# Mutating a minibinder against an Arthrobotrys ricin B lectin domain-containing protein

Target sequence: MSFRPGLYTIASNIEGSERYVSRAPVEDRSLLPKRIWALSSGIQDPSRGIWLIRSIDGYIDLEIRGAHTGVVNLDRSKPFAFLIDVSSEIGWILEPARSPGTFKIKTKDGLRYWQTSGEEEHFGQLIVLAERSDDPRQEFIFRFREDED

Starting 93-residue minibinder: MSRYYGLQFLKAAIGVIGFILEDTDDPEAERLLAELEETYEAKRSGEGEYDLDELLDEVLEQVEYHLGEDAREDARELLEEVAEREERERRRR

In silico complex, binder last:
């Protein structure tokens, strides 16, 4: 179905608390692909977790702070944000989840889904790719941000 | 022939080996990581000369061995782009 293009926040509900999905607030200065996190509540900044969402050629482009996201052969177990162009697979498919405004995010081949890792690390919980399940960790809240139409 | 390789290239190479070490405890990959880290610190300190083409080849061989040819190509493209951008920045200074 159609998905309104524009600016969004994406959040994961972890133990009753919404966590913004974003790149880490501090990243090394290499140009390597960057990991994506469900940020711990103490370091969340909504203005830095704004995603640009567009529909392109039958898939959904999720862009964060100027970086498109996708899969890279260096590690196909996680989504990554790309700072430079490489042989990477950009784009995702959104699948409606149980609640209005919530979605699962899957790879273009339909086999793997974004999921919070369930383990707390330095910046929060890492986003990984997992087989489809009914685990709430695969359900993400999308909220449109540019609401002055 | 000789390409400029700076600190950003070495940091990126360290990160590429990091992808390998997330999934394996291969002693050769660990040795290469240590060598890259030592080279990074030596270069940061202004010490010596290094055969960074040989280190690049070793990194790419490890990537191919553990992660396959597609990963090797991605790593090559990443590392070469980093080196090119770093060289352009050095020349502007």
């Amino acid at each position: 179905m159609s998905f309104r293009p524009g600016l969004y926040t994406i959040a994961s509900n972890i133990e009753g608390s919404e966590r913004y999905v974003s790149r880490a607030p501090v990243e090394d200065r290499s140009l390597l692909p960057k990991r994506i996190w469900a940020l711990s509540s103490g370091i969340q900044d909504p203005s830095r977790g704004i995603w640009l969402i567009r529909s392109i050629d039958g898939y959904i482009d999720l862009e964060i702070r100027g970086a498109h996201t996708g899969v890279v052969n260096l590690d196909r177990s996680k989504p990554f944000a790309f700072l430079i162009d490489v042989s990477s697979e950009i784009g995702w498919i959104l699948e409606p989840a149980r609640s209005p405004g919530t979605f699962k995010i899957k790879t273009k081949d339909g086999l793997r889904y974004w999921q919070t890792s369930g383990e707390e690390e330095h910046f929060g919980q890492l986003i990984v790719l997992a087989e489809r399940s009914d685990d709430p960790r695969q359900e993400f809240i999308f909220r449109f941000r540019e609401d002055e139409d | 022939m000789s390409r400029y390789y700076g600190l950003q290239f070495l940091k990126a190479a360290i990160g590429v080996i990091g992808f390998i070490l997330e999934d394996t405890d291969d002693p050769e990959a660990e040795r290469l990581l240590a060598e890259l880290e030592e080279t990074y610190e030596a270069k940061r300190s202004g010490e010596g000369e290094y055969d960074l083409d040989e280190l690049l080849d070793e990194v790419l061989e490890q990537v191919e061995y553990h992660l396959g040819e597609d990963a090797r190509e991605d790593a090559r493209e990443l590392l070469e782009e980093v080196a090119e951008r770093e060289e352009r920045e050095r020349r502007r200074r």

The site on this Arthrobotrys protein consists mostly of loops. Target L31, L32, P33, V72, L74, I84 and V86, with F80 on a strand, offer nonpolar surface, while R29, S30, R35, N73, D75 and K78 supply polar and charged groups.

The binder engages mainly through helices 1 and 4. On helix 1, F19 rests against target L74, D75 and F80, and E22 forms salt bridges with target R35 and K78. On helix 4, D74 hydrogen-bonds to target N73, and L78 meets target P33, I84 and V86. All structures and effects on binding here are computed predictions, untested by experiment.

## Design 1: Q8→R + E22→Y + A71→V

The combination Q8→R + E22→Y + A71→V ranks far lower than the starting design, which remains the current lead. Originally, binder Q8 grazes target R29 and S30, E22 pairs with target R35 and K78, and A71 sits against target N73 and L74. The variant cannot be placed reliably. Losing the acid or crowding position 71 could be responsible.

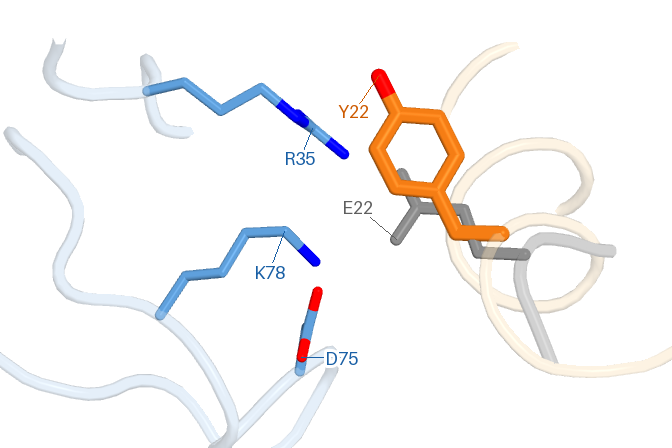
E22→Y overlaid on the earlier pose, with the old side chain gray, the new one orange, and target R35, D75 and K78 blue. In every panel, a dashed line is a polar contact in that particular model; only those that persist from model to model count as bonds in the text.

## Design 2: E77→M

E77→M is predicted to boost binding and is carried forward in the current lead. On helix 4, the glutamate hydrogen-bonds to target S87, whereas methionine lies against both V86 and S87. Binder L78 also gains contact with target L32. Covering nonpolar surface may be worth more here than hydrogen bonds for which water competes.

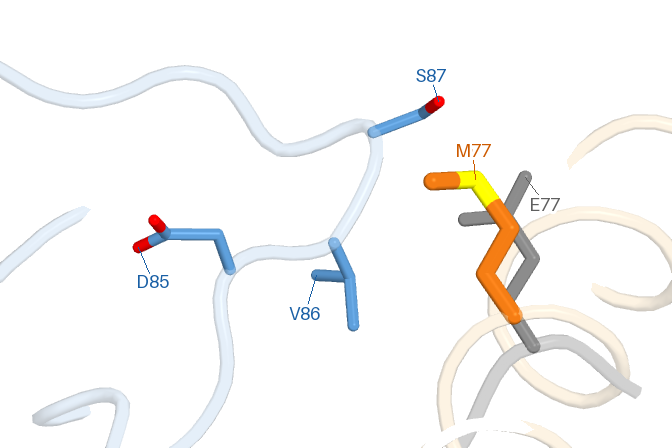
E77→M beside target D85, V86 and S87.

## Design 3: V16→I

V16→I is computed to be strongly unfavorable relative to the current lead. The valine, on helix 1, only brushes target L32 and L74, and with isoleucine no dependable complex emerges. The extra carbon may lack room, but such light contacts do not explain so large an effect.

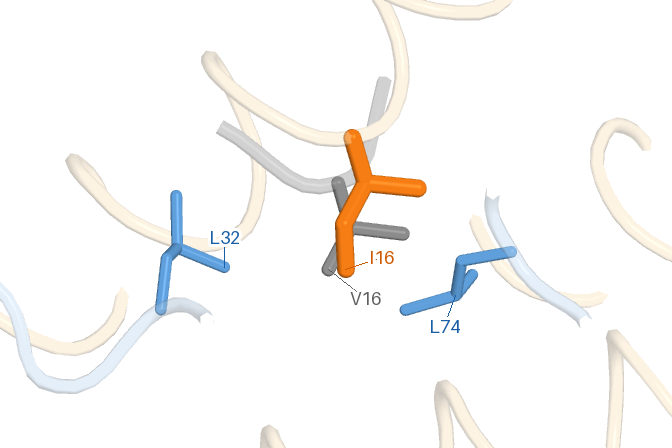
V16→I near target L32 and L74.

## Design 4: F19→E + E38→Q + L78→M

Together, F19→E + E38→Q + L78→M are expected to reduce affinity sharply. In the current lead, binder F19 covers target L74, D75 and F80, binder L78 meets target L32, I84 and V86, and E38 on helix 2 has no regular partner. The variant's placement is uncertain. An acid replacing a ring beside target D75 is a plausible cause, though not an isolated one.

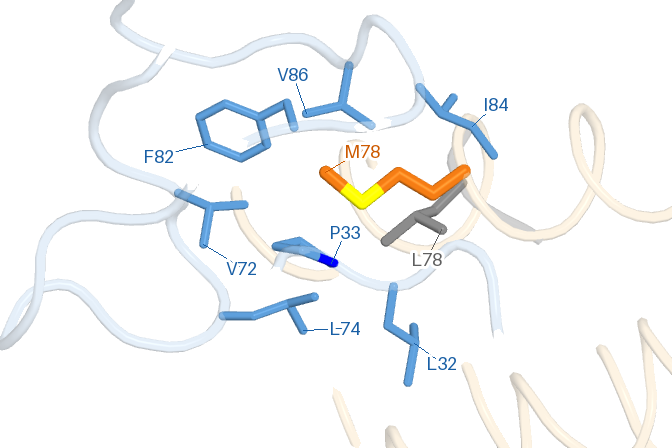
L78→M overlaid on the earlier pose, among target L32, P33, V72, L74, F82, I84 and V86.

## Design 5: E22→R

With E22→R, the binder ranks lower than the current lead. Glutamate bridges to target R35 while sitting near the like-charged D75. Arginine reverses the arrangement, bridging to target D75 but approaching the positive K78. With two bases and one acid, this patch probably suits a negative partner better.

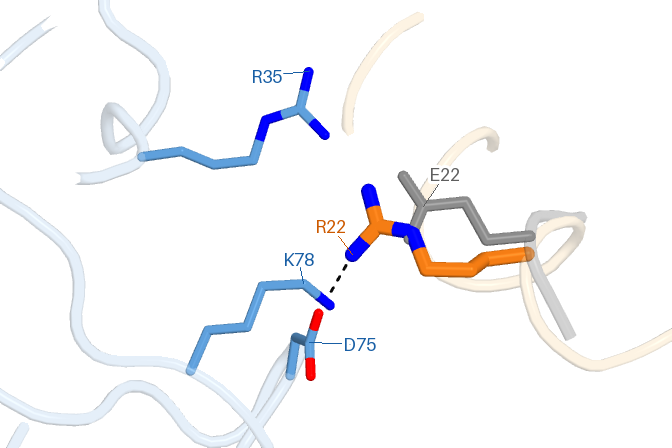
E22→R with target R35, D75 and K78.

## Design 6: F19→L + D74→E + E81→Q

By the score, F19→L + D74→E + E81→Q is inferior to the current lead. Leucine only skims target R35 and L74, giving up the ring's broad contact. On helix 4, E74 hydrogen-bonds to the backbone of target N73 and L74 but loses the bond to the N73 side chain, while binder Q81 trades contact with target I84 for a bond to the D85 backbone. Binder D70 and A71 lose their respective contacts with target N73 and L74. The new bonds apparently cannot repay the lost packing.

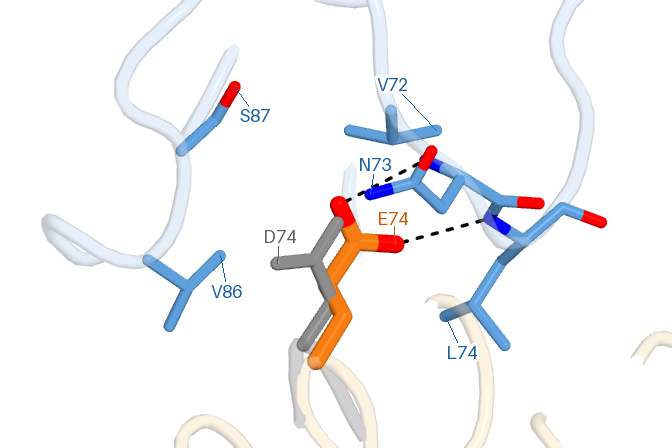
D74→E with target V72, N73, L74, V86 and S87.

## Design 7: D70→E + D74→N + R90→Y

D70→E + D74→N + R90→Y is predicted to diminish binding greatly. Both binder aspartates contact target N73 in the current lead, D74 through hydrogen bonds, while R90, farther along helix 4, makes no lasting contact. The variant has no clear binding mode, perhaps because the fit around target N73 is sensitive to side-chain length and charge.

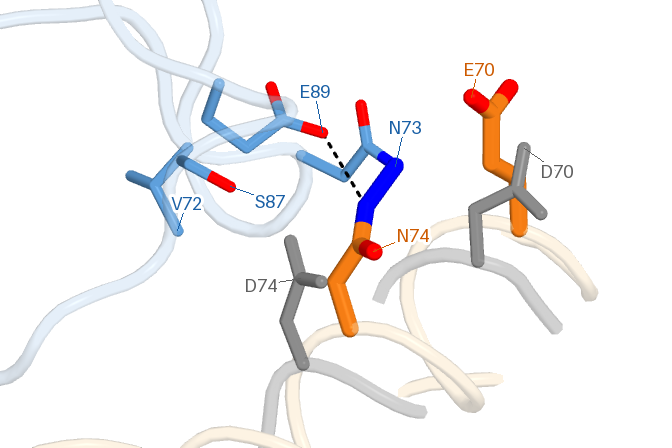
D74→N and D70→E near target V72, N73, S87 and E89.

## Design 8: Q8→A + A75→N + E81→Y

The binder bearing Q8→A + A75→N + E81→Y ranks much lower than the current lead. Beforehand, its Q8 lightly touches target R29 and S30, its A75 grazes target L74, and its E81 leans on target I84. The new contacts cannot be assigned. A larger, polar residue beside target L74 may be costly, but any of the three mutations could contribute.

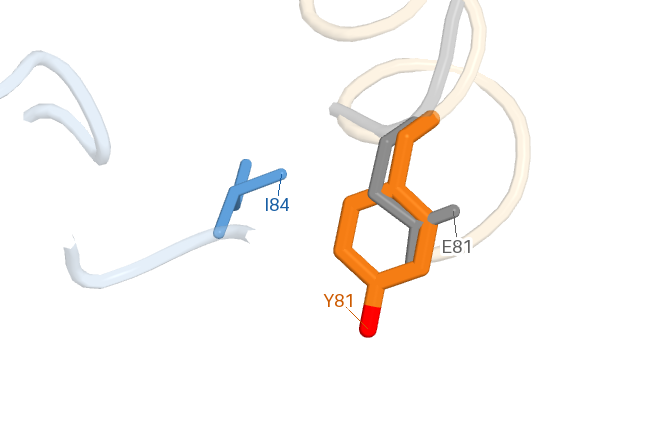
E81→Y overlaid on the earlier pose, beside target I84.

## Design 9: F19→H + E22→F + R85→Y

F19→H + E22→F + R85→Y is computed to be highly unfavorable, and no trustworthy arrangement is found. Histidine puts a smaller, more polar ring where binder F19 meets target L74 and F80, and phenylalanine cannot keep the salt bridge to target R35. These losses seem likelier causes than replacing binder R85, which only skims target L31, L83 and I84.

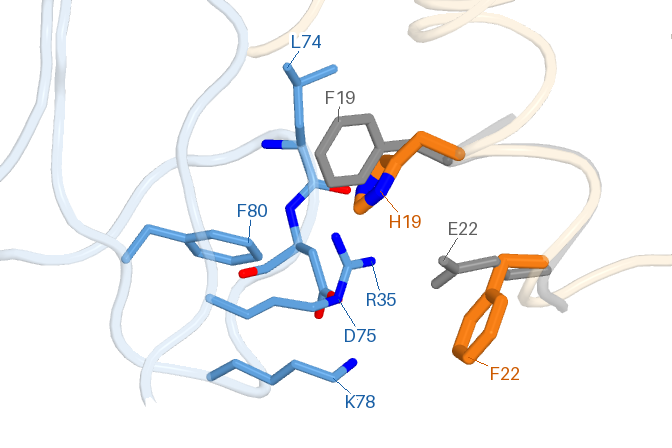
F19→H and E22→F overlaid on the earlier pose, with target R35, L74, D75, K78 and F80.

## Design 10: A12→M + G15→V + L78→W

A steep reduction in affinity is expected from A12→M + G15→V + L78→W. In the current lead, A12 and G15 on helix 1 graze target L32, which binder L78 also contacts. All three mutations add bulk around the same leucine, so crowding may be why the variant finds no settled position.

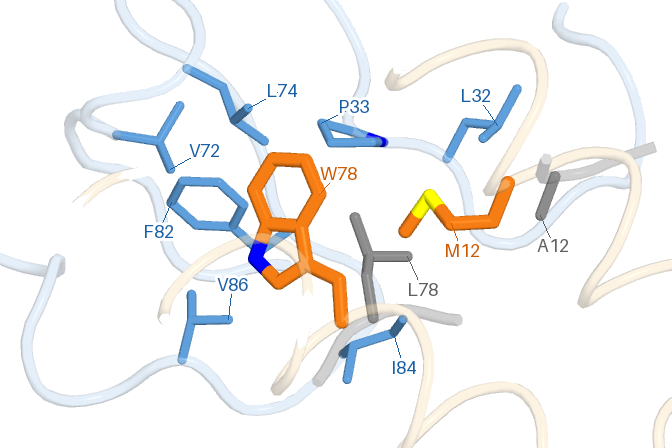
L78→W and A12→M among target L32, P33, V72, L74, F82, I84 and V86.

## Design 11: F19→E + L78→M + E81→S

F19→E + L78→M + E81→S is far inferior to the current lead by the score. The replaced residues cover much of the target's nonpolar surface, including L32, L74, F80 and I84, and their successors cannot be positioned with confidence. Design 4 shares both F19→E and L78→M, so comparing the two does not separate those mutations.

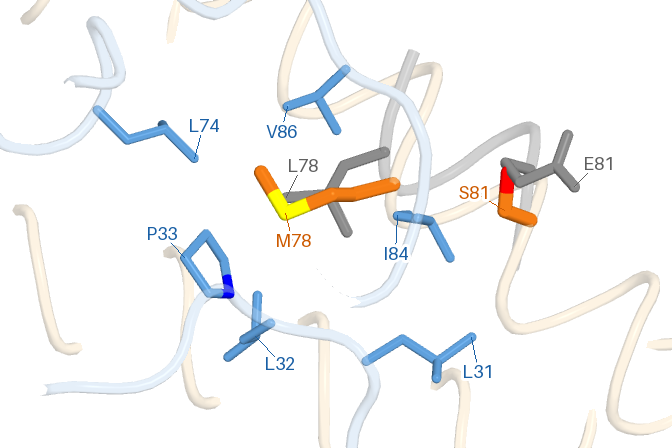
L78→M and E81→S with target L31, L32, P33, L74, I84 and V86.

## Design 12: Q8→E + R44→E + E81→S

Binding is predicted to diminish markedly with Q8→E + R44→E + E81→S. Binder residue 8 still only brushes the target loop around R29, and residue 44 on helix 2 remains without a partner. Serine at 81 keeps just a light touch on target I84. Binder L78 loses target L32, although binder R85 gains target L31. Thinner packing may contribute, but these modest shifts do not fully explain the drop.

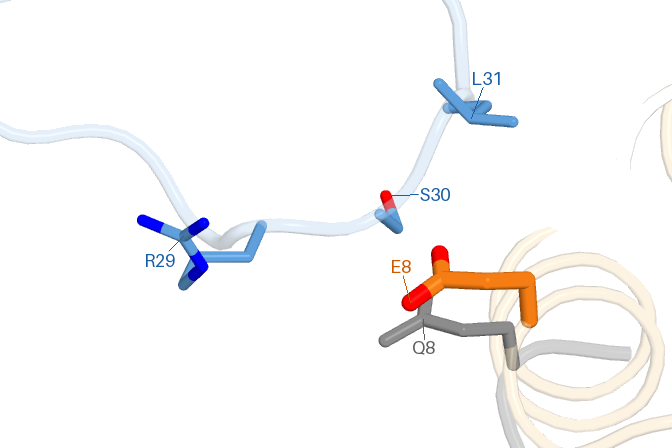
Q8→E beside target R29, S30 and L31.

## Design 13: D74→R

On its own, D74→R ranks far lower than the current lead. Aspartate sits against target V72 and hydrogen-bonds to both the backbone and side chain of N73, whereas the arginine variant yields no reliable complex. A long, positive side chain presumably cannot reproduce that close polar fit.

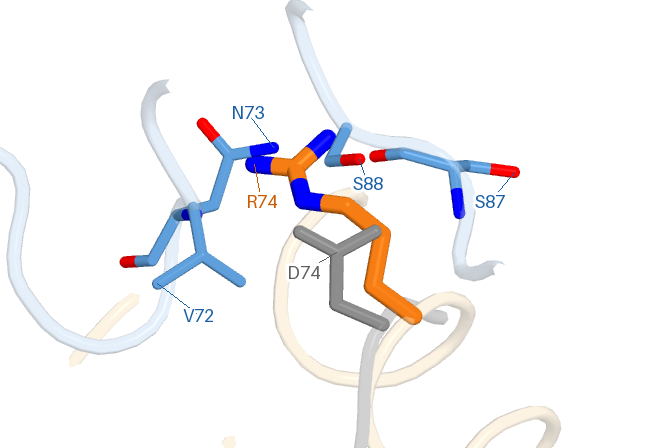
D74→R overlaid on the earlier pose, near target V72, N73, S87 and S88.

## Design 14: F19→M + V63→Y + R85→L

The set F19→M + V63→Y + R85→L is computed to be very unfavorable, and its binding geometry is unresolved. In the current lead, V63 on helix 3 just reaches target L74, and binder R85 makes only glancing contacts. Tyrosine might crowd target L74, while methionine lacks the flat face that binder F19 presents to target L74 and F80.

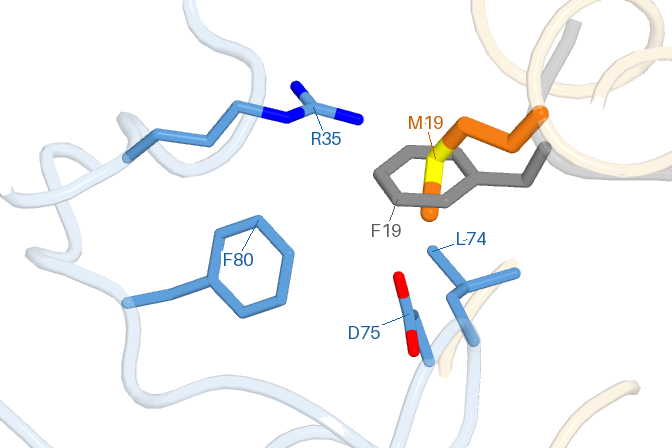
F19→M overlaid on the earlier pose, with target R35, L74, D75 and F80.

## Design 15: K11→L + E30→K + L78→M

K11→L + E30→K + L78→M is expected to enhance affinity, and all three mutations join E77→M in the current lead. Binder K11 has no stable contact in Design 2, but leucine settles against target R29 and S30. Binder M78 keeps target L32, I84 and V86 and adds P33, V72 and L74, plausibly because its flexible chain follows the uneven surface. Position 30 on helix 2 stays unengaged.

Elsewhere, binder Q8 gains a hydrogen bond to the backbone of target R29, and binder V16 closes onto target L32. No single mutation can take the credit, but the result suggests that the companions of L78→M, notably F19→E, drive the losses in Designs 4 and 11.

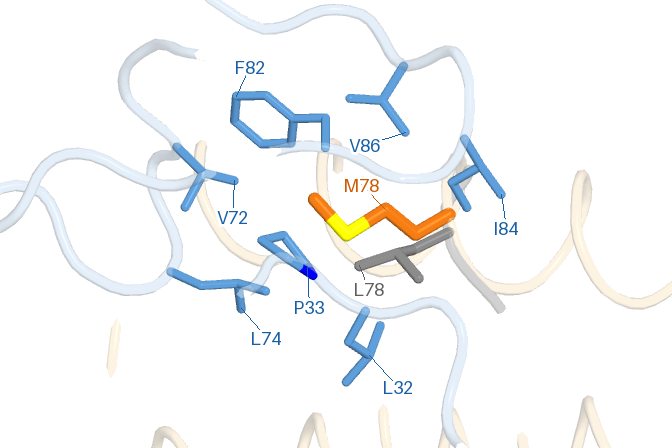
L78→M among target L32, P33, V72, L74, F82, I84 and V86.

## Design 16: M1→R + V63→A + E81→W

Adding M1→R + V63→A + E81→W gives a design that ranks higher and becomes the current lead. Tryptophan spans target I84 and V86, where glutamate meets only I84. Binder residue 1, in a loop, stays out of contact, and A63 gives up valine's light touch on target L74. Binder F19 gains target L32, while binder M78 and R85 lose target V86 and I84, respectively. The broad indole may help by covering nonpolar surface, but its effect is not isolated, and tyrosine at this position is part of the unfavorable Design 8.

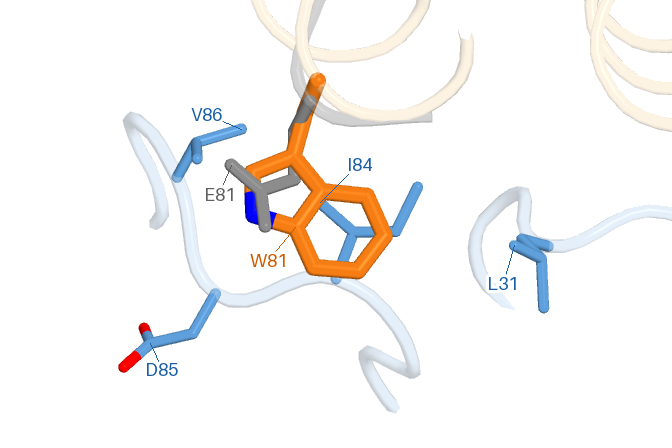
E81→W with target L31, I84, D85 and V86.

## What the predictions favor

Design 16 is the best overall and ranks far higher than the start. It carries M1→R + K11→L + E30→K + V63→A + E77→M + L78→M + E81→W, and its interface is modelled with confidence.

Final sequence: RSRYYGLQFLLAAIGVIGFILEDTDDPEAKRLLAELEETYEAKRSGEGEYDLDELLDEVLEQAEYHLGEDAREDARMMLEWVAEREERERRRR

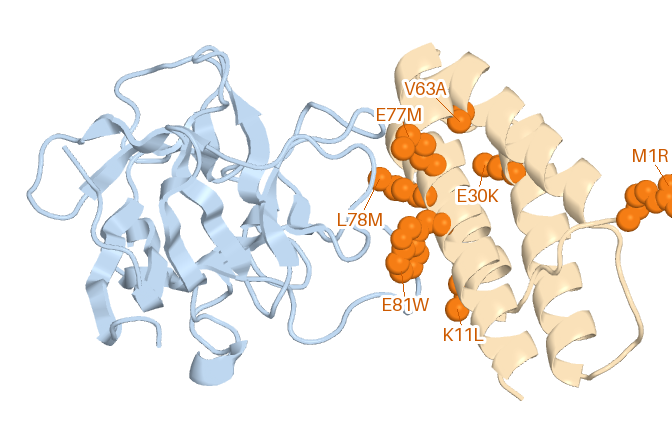
The final complex, with the target pale blue, the binder pale orange, and side chains that differ from the start as orange spheres.

The predictions favor a binder that covers the target's nonpolar loops while keeping two acidic anchors. Helix 1 supplies the aromatic F19 for target L32, L74 and F80, and the acidic E22 for target R35 and K78. Helix 4 supplies the short acid D74 for target N73, followed by hydrophobic M77, M78 and W81 across target L32, P33, I84 and V86. Binder L11 adds packing against target R29 and S30. Among the retained mutations, only E77→M is supported in isolation.

The predictions argue against arginine at binder positions 22 and 74, and against even the small step to isoleucine at 16. Combined mutations also suggest, less directly, keeping phenylalanine at 19 and avoiding added bulk at 12 and 15, where the binder's small residues face target L32.